An exposed patch of aromatic and aliphatic side chains, interspersed with charges and flexible loops, poses a mixed chemical problem: a binder has to cover the greasy surface while accommodating the polar groups beside it. Here that patch belonged to a Halobacteria protein of the polyketide cyclase / dehydrase and lipid transport family, and the binder was a helical miniprotein of 63 residues. All structures and effects on binding were predicted by computation, and none was measured.

Target sequence: MDRLVVDTVVYRPAEEVFTFLREFPGYANYSEYLERVDELDAEAGEQARYALRFSWWKLDYTARSVVTAVDEDERIEWELLGDFDAGGRWLVAERETPAGAPEWAETATAVRFEVEYAPETAHSGLVDLPRLVSLDWVIEKAKPLVEREARTVVERAAADLEGRARSVDLTVRTGADAADSAFPPEEKA

Starting binder sequence: RRQHIDFPPEERIFVAFFMILRMIYSDYMARNPGEEDSEGARLLTALVRAMSATFDEMVERNQ

Computed backbone of the complex, before any changes:
């Protein structure tokens, strides 16, 4: 399993941040590529499921997911259904306001997005590609794009939560670096 | 508004990777104007063209 971990800080109370993160249909407001998120009908006792429709240029792709656990104000766990073997979580925790925080910040909330995935499950998508292209190559070329788009999405979301625009710092870790990540992230000594 | 096509599972995975690759290509070319002849740009262009041709065939088969 390969792993991706993204950390940032939002300067609002953890409860507000968690409530925001739990409203999955609202995510479409912050990403050019995510056209919409639909909550799928669930029977009593069934886990909540979602359809995430991505659109770019002439292409669209719908991912389906299930929320597998919720610890209020702390954690949301999820898994993808169908095409890919992937899952992950949101983690939220109040923390001490960091030294570089904006002057107006009264609280700080650590936010982590973790994804775990098995690259082998994407074999069918690469069967028609030249042998020079591997899933690892695609992932490596996608990293800078993902980081820039994640920054854009997080900056827009943070602006709505905080009531003003700012640049955000994202810490993105993959592979072995992601495996050693404590949460909340340790402050520098 | 684009018309939805319900692809079989192996073709859906292809669409997901093609979308990612197309976004990578678009981003690379926007950030590197005038570098169409670089080795990286030529590889990306060739790959995008091959996958686009495959995608056009997939659309035709599934209409």
């Amino acid at each position: 399993m390969d792993r991706l971990v993204v950390d940032t800080v939002v300067y609002r109370p953890a409860e507000e941040v968690f409530t925001f993160l739990r409203e999955f249909p609202g995510y479409a407001n912050y990403s050019e590529y995510l056209e919409r998120v639909d909550e799928l009908d669930a029977e009593a006792g069934e886990q909540a499921r979602y359809a995430l429709r991505f659109s770019w240029w002439k292409l669209d792709y719908t991912a389906r997911s299930v929320v597998t656990a919720v610890d209020e104000d702390e954690r949301i766990e999820w898994e993808l259904l169908g095409d890919f073997d992937a899952g992950g979580r949101w983690l939220v925790a109040e923390r001490e306001t960091p030294a570089g925080a904006p002057e107006w910040a009264e609280t700080a909330t650590a936010v982590r997005f973790e994804v775990e995935y098995a690259p082998e499950t994407a074999h069918s998508g690469l069967v028609d590609l030249p042998r020079l292209v591997s899933l690892d190559w695609v992932i490596e070329k996608a990293k800078p794009l993902v980081e820039r788009e994640a920054r854009t999405v997080v900056e827009r979301a943070a602006a709505d939560l905080e009531g003003r625009a700012r640049s955000v710092d994202l810490t993105v870790r993959t592979g072995a670096d992601a495996a050693d990540s404590a949460f909340p992230p340790e402050e520098k000594a | 508004r684009r018309q939805h096509i319900d692809f079989p599972p192996e073709e859906r995975i292809f669409v997901a990777f093609f979308m990612i690759l197309r976004m990578i290509y678009s981003d690379y070319m926007a950030r590197n104007p005038g570098e169409e002849d670089s080795e990286g740009a030529r590889l990306l262009t060739a790959l995008v063209r091959a996958m686009s041709a495959t995608f056009d065939e997939m659309v035709e088969r599934n209409q």

Each variant was compared with the parent sequence, meaning the best design up to that point. Substitutions always refer to the binder.

The first variant, F17R, replaced a phenylalanine in helix 1 that rested against target F84, A122 and L126. Predicted affinity increased, and F17R was kept. The arginine formed a salt bridge with target E120, although binder R12 and I13 lost some packing. A long, flexible side chain may have suited this partly polar region better than a rigid ring.

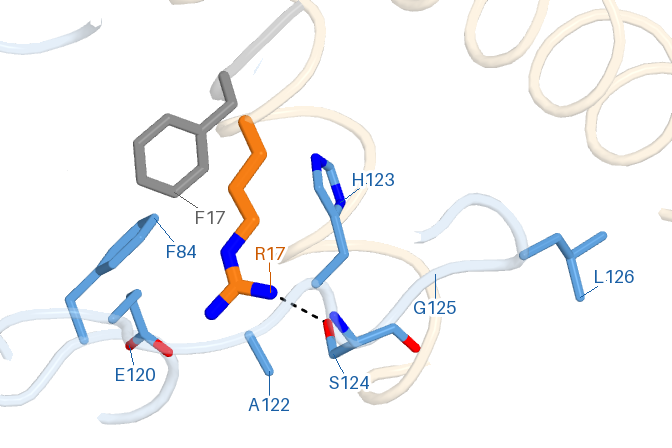
F17R is shown near target F84, E120, A122 and L126, with the old side chain in gray, the new one in orange and target residues in blue. These views use one predicted model apiece and draw its polar contacts as dashes; the text counts only contacts that most of the models share.

R17A then cut the arginine that paired with target E120 down to a methyl group. Computed binding went down, so arginine stayed. Alanine made no lasting contact, and binder M19 and M23 lost their packing against target W56 and L145, respectively. Alanine was probably too short to reach the target from this position.

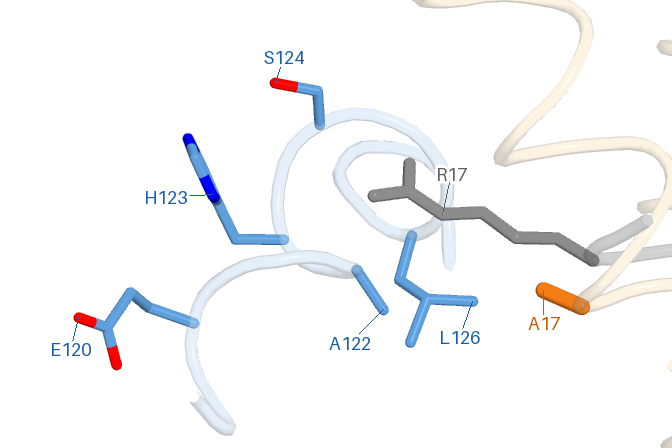
R17A is shown with target E120, A122, H123, S124 and L126.

In helix 2, G40D added a side chain where glycine had made no consistent contact. This variant was predicted to bind better and became the parent sequence. The aspartate lay against target W137 and K141, hydrogen-bonding to the first and forming a salt bridge with the second. A carboxylate can engage an indole NH and a lysine amine at once, which likely accounted for the gain.

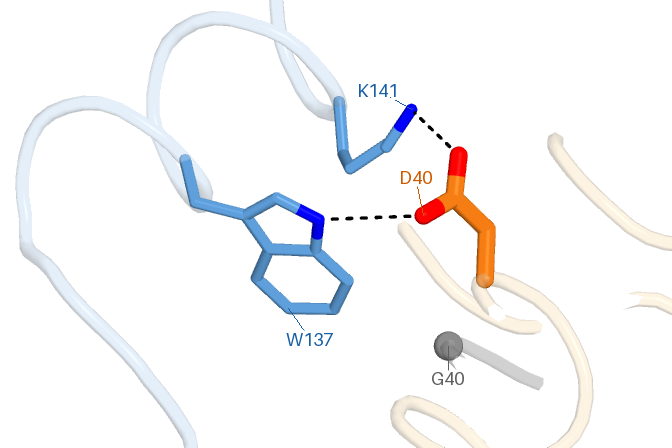
G40D is shown beside target W137 and K141.

R17A was tried again on this background, in which the modelled arginine had no stable partner on the target. Predicted affinity decreased, and the substitution was dropped. Alanine had no partner either, so the contacts did not explain the difference.

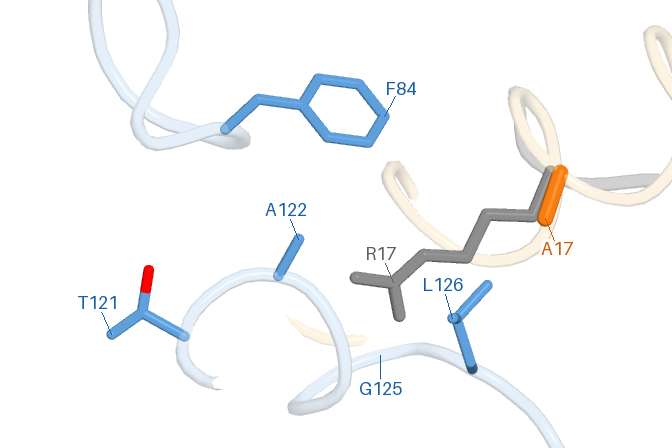
R17A is shown with target F84, T121, A122, G125 and L126.

L47V shortened a helix 2 leucine that touched target V127 and V133. Computed binding was essentially unchanged, and leucine was retained. Valine met target L129 and P130 instead, while binder L21 picked up target V138. One set of hydrophobic contacts appeared to have been traded for another of similar value.

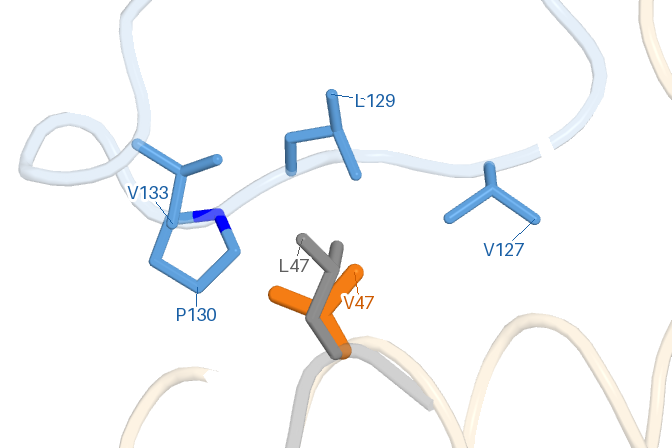
L47V is shown among target V127, L129, P130 and V133.

S26D+F55Y altered both helices, at a serine lying against target W56 and a phenylalanine lying against target L59. Computed binding went up, and both substitutions were carried forward. Binder D26 added a hydrogen bond to target W56, and binder Y55 reached target K58 as well as L59. Elsewhere, binder D56 formed a salt bridge with target K58, and binder M19 gained contact with target S55. Adding polar interactions while preserving the packing plausibly helped, but neither substitution was tested alone.

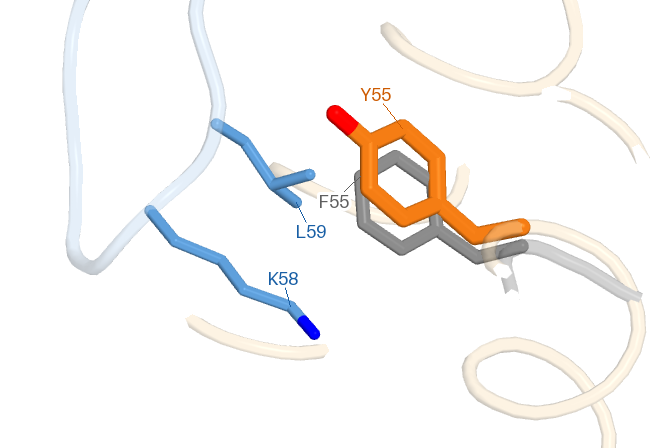
F55Y is shown next to target K58 and L59.

F14M+R17I changed residues about a turn apart in helix 1. The phenylalanine had covered target L126 and V127, while the arginine now hydrogen-bonded to target S124 and the backbone of T121 and A122. The variant was predicted to bind about as well as the parent sequence and was not adopted. Both new side chains touched target G125, and the methionine also reached D128. The binder shifted on the target: its R2 and H4 gained interactions, while its F18, M23 and I24 lost some. These changes may have offset one another.

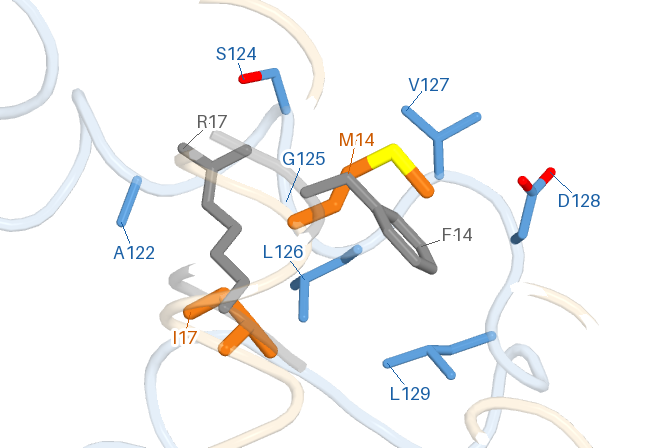
F14M+R17I is shown with target A122 and the stretch from S124 to L129.

R17E reversed the charge of the arginine that bonded to target T121, A122 and S124. Predicted affinity held steady, and the parent sequence stood. Glutamate sat against target H123 and S124 and hydrogen-bonded to both the side chain and backbone of S124, while binder R2 gained hydrogen bonds to target S55 and the W57 backbone. Positive charge therefore seemed unnecessary at binder position 17. Taken together, the variants suggested that it favored a nonaromatic side chain with more reach than alanine.

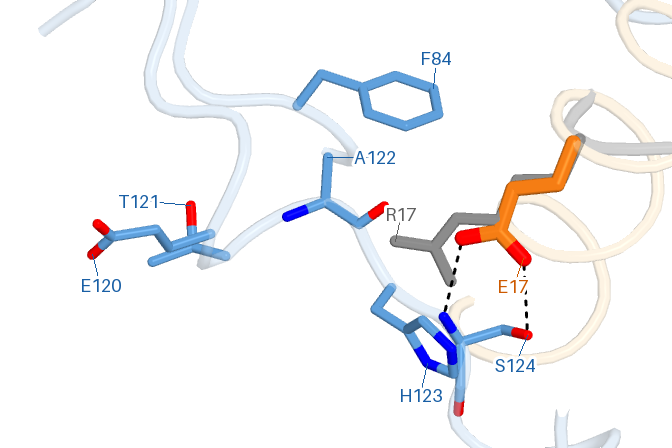
R17E is shown with target F84 and residues E120 through S124.

F18V+R22Y replaced a helix 1 phenylalanine that contacted target W57 and L59, along with an arginine that lay against target W56 and W57. Computed binding went down sharply, and the pair was discarded. Valine kept target L59 but lost W57, whereas tyrosine still touched both tryptophans. The hydrogen bonds from binder D26 to target W56 and from binder R17 to the target T121 backbone also disappeared, though others formed. Uncovering target W57 was a plausible cost, but the tyrosine could have contributed too.

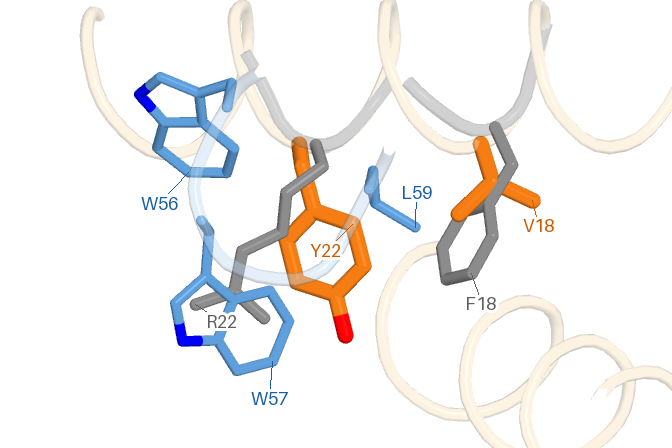
F18V+R22Y is shown against target W56, W57 and L59.

In I24E+Y55I, the helix 1 isoleucine had nestled against target K141 and A142, and the helix 2 tyrosine against target K58 and L59. This variant was predicted to bind far worse and was set aside. No reliable bound arrangement emerged, so there were no new contacts to interpret. Burying a carboxylate is generally costly, and isoleucine covers less surface than tyrosine, so either substitution might have been responsible.

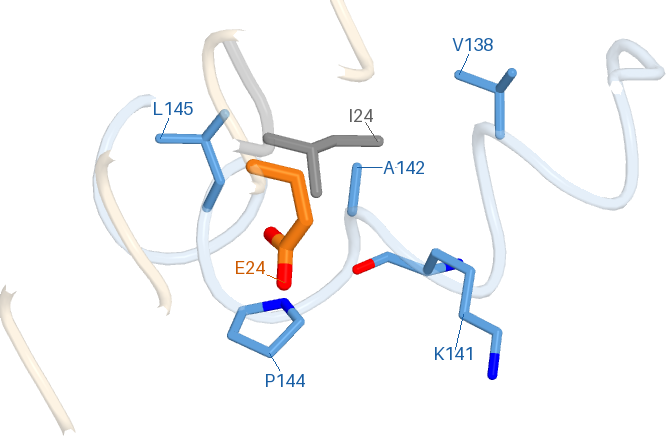
I24E is shown with target V138, K141, A142, P144 and L145.

A16L+D26E lengthened two helix 1 side chains: an alanine tucked against target Y61 and F84, and the aspartate hydrogen-bonded to target W56. A large decrease in predicted affinity followed, leaving the parent sequence in place. Leucine touched target Y61 but no longer F84, and glutamate stayed against W56 without the hydrogen bond. The salt bridge between binder D56 and target K58 was also lost. Leucine may have crowded a tight space, or glutamate's extra methylene may have misplaced its carboxylate; the pair could not distinguish these explanations.

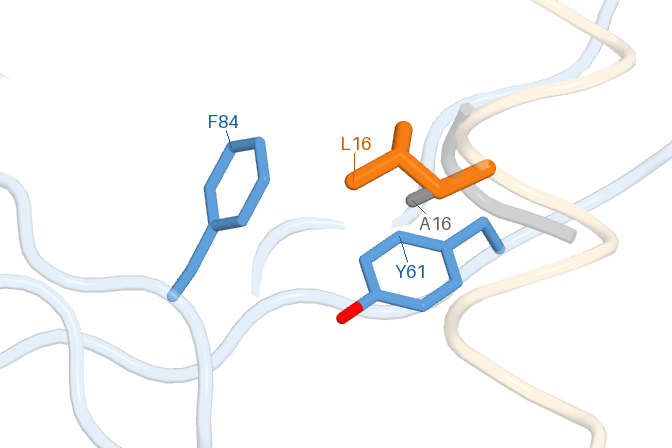
A16L is shown beside target Y61 and F84.

R31I exchanged an arginine late in helix 1, in contact with target P144, for a branched hydrophobic residue. Computed binding stayed about level, and arginine remained. Isoleucine leaned on target R148 instead, suggesting that this position could exchange one packing partner for another at little cost.

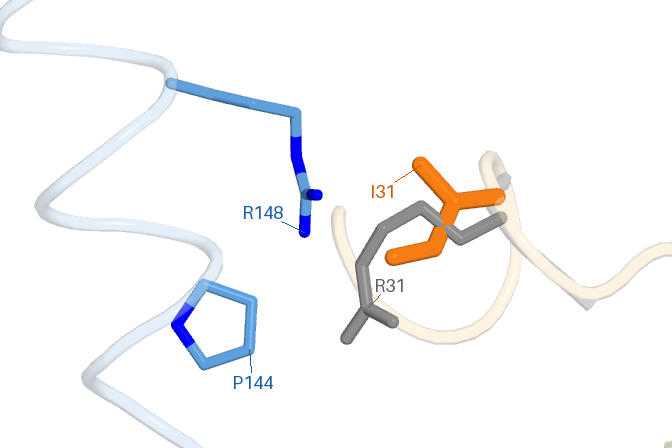
R31I is shown near target P144 and R148.

E39Y placed an aromatic ring in helix 2 where glutamate had only grazed target L132. There was no appreciable change in predicted affinity, and the variant was not kept. Tyrosine found no steady partner, probably because this position lay too far toward solvent for its ring to be useful.

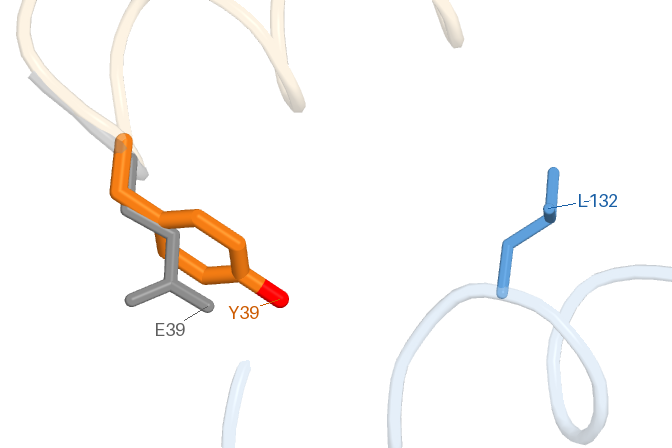
E39Y is shown with target L132.

M19I+M23F replaced two methionines in helix 1. Binder M19 had spread across target F54, S55, W56, L59, D60 and Y61, and binder M23 had touched target Y33, W56 and L145. Predicted affinity decreased, so both methionines stayed. Phenylalanine preserved the partners at position 23, but isoleucine lost target F54, S55 and W56. That pattern pointed to the shorter, branched side chain at position 19, although the substitutions were not separated.

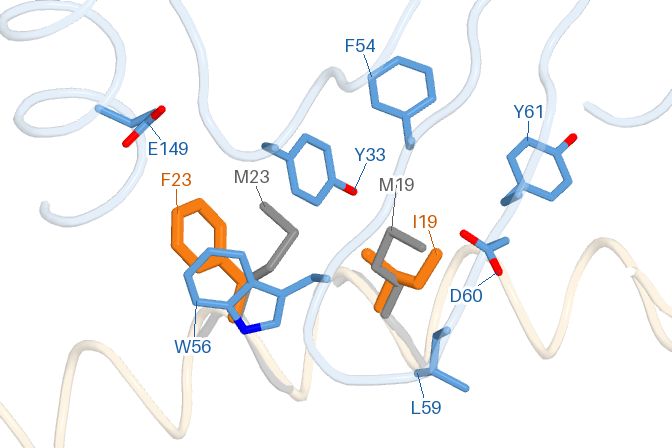
M19I+M23F is shown with target Y33, F54, W56, L59, D60 and Y61.

M19Y changed only the methionine that spanned target F54 to W56 and L59 to Y61. The variant was predicted to bind much worse and was rejected. Tyrosine hydrogen-bonded to the backbone of target Y33 and S55 but gave up D60 and Y61, and binder R22 lost contact with target W56. The new hydrogen bonds apparently could not replace the fit of a flexible, unbranched chain, consistent with the isoleucine variant.

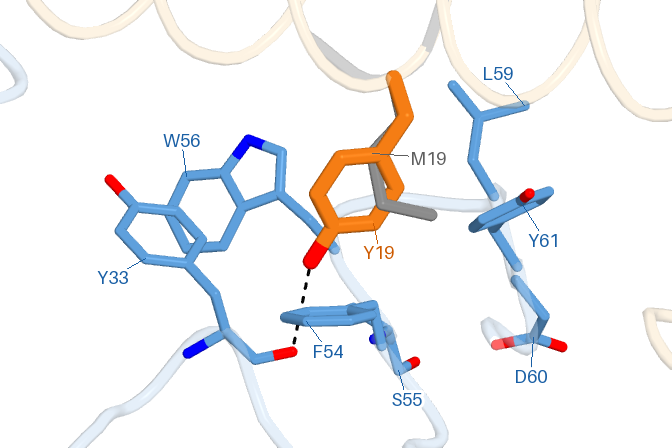
M19Y is shown among target Y33, F54, S55, W56, L59, D60 and Y61.

The best design overall was F17R+S26D+G40D+F55Y, which had a confidently modelled interface and was predicted to bind far better than the start.

Final binder sequence: RRQHIDFPPEERIFVARFMILRMIYDDYMARNPGEEDSEDARLLTALVRAMSATYDEMVERNQ

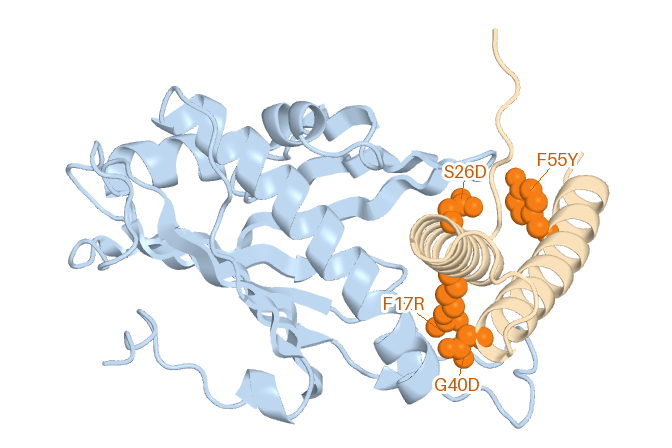
The final complex is shown with the target in pale blue, the binder in pale orange and the side chains of F17R+S26D+G40D+F55Y as orange spheres.

The predictions favored a closely fitted hydrophobic face on binder helix 1: small A16 against target Y61 and F84, aromatic F18 against target W57 and L59, flexible M19 across the target strands, and nonpolar M23 and I24, with binder R22 lying along target W56 and W57. Around this core they favored aspartates at binder positions 26 and 40, hydrogen-bonded to target W56 and W137, and tyrosine at binder position 55 beside target K58 and L59. Binder position 17 did better with arginine than with alanine or phenylalanine, yet accepted either charge, while positions 31, 39 and 47 tolerated the substitutions tried. The changes to avoid, by these predictions, were alanine at 17 and tyrosine at 19, along with the pairs F18V+R22Y, I24E+Y55I, A16L+D26E and M19I+M23F, whose individual costs remained unresolved.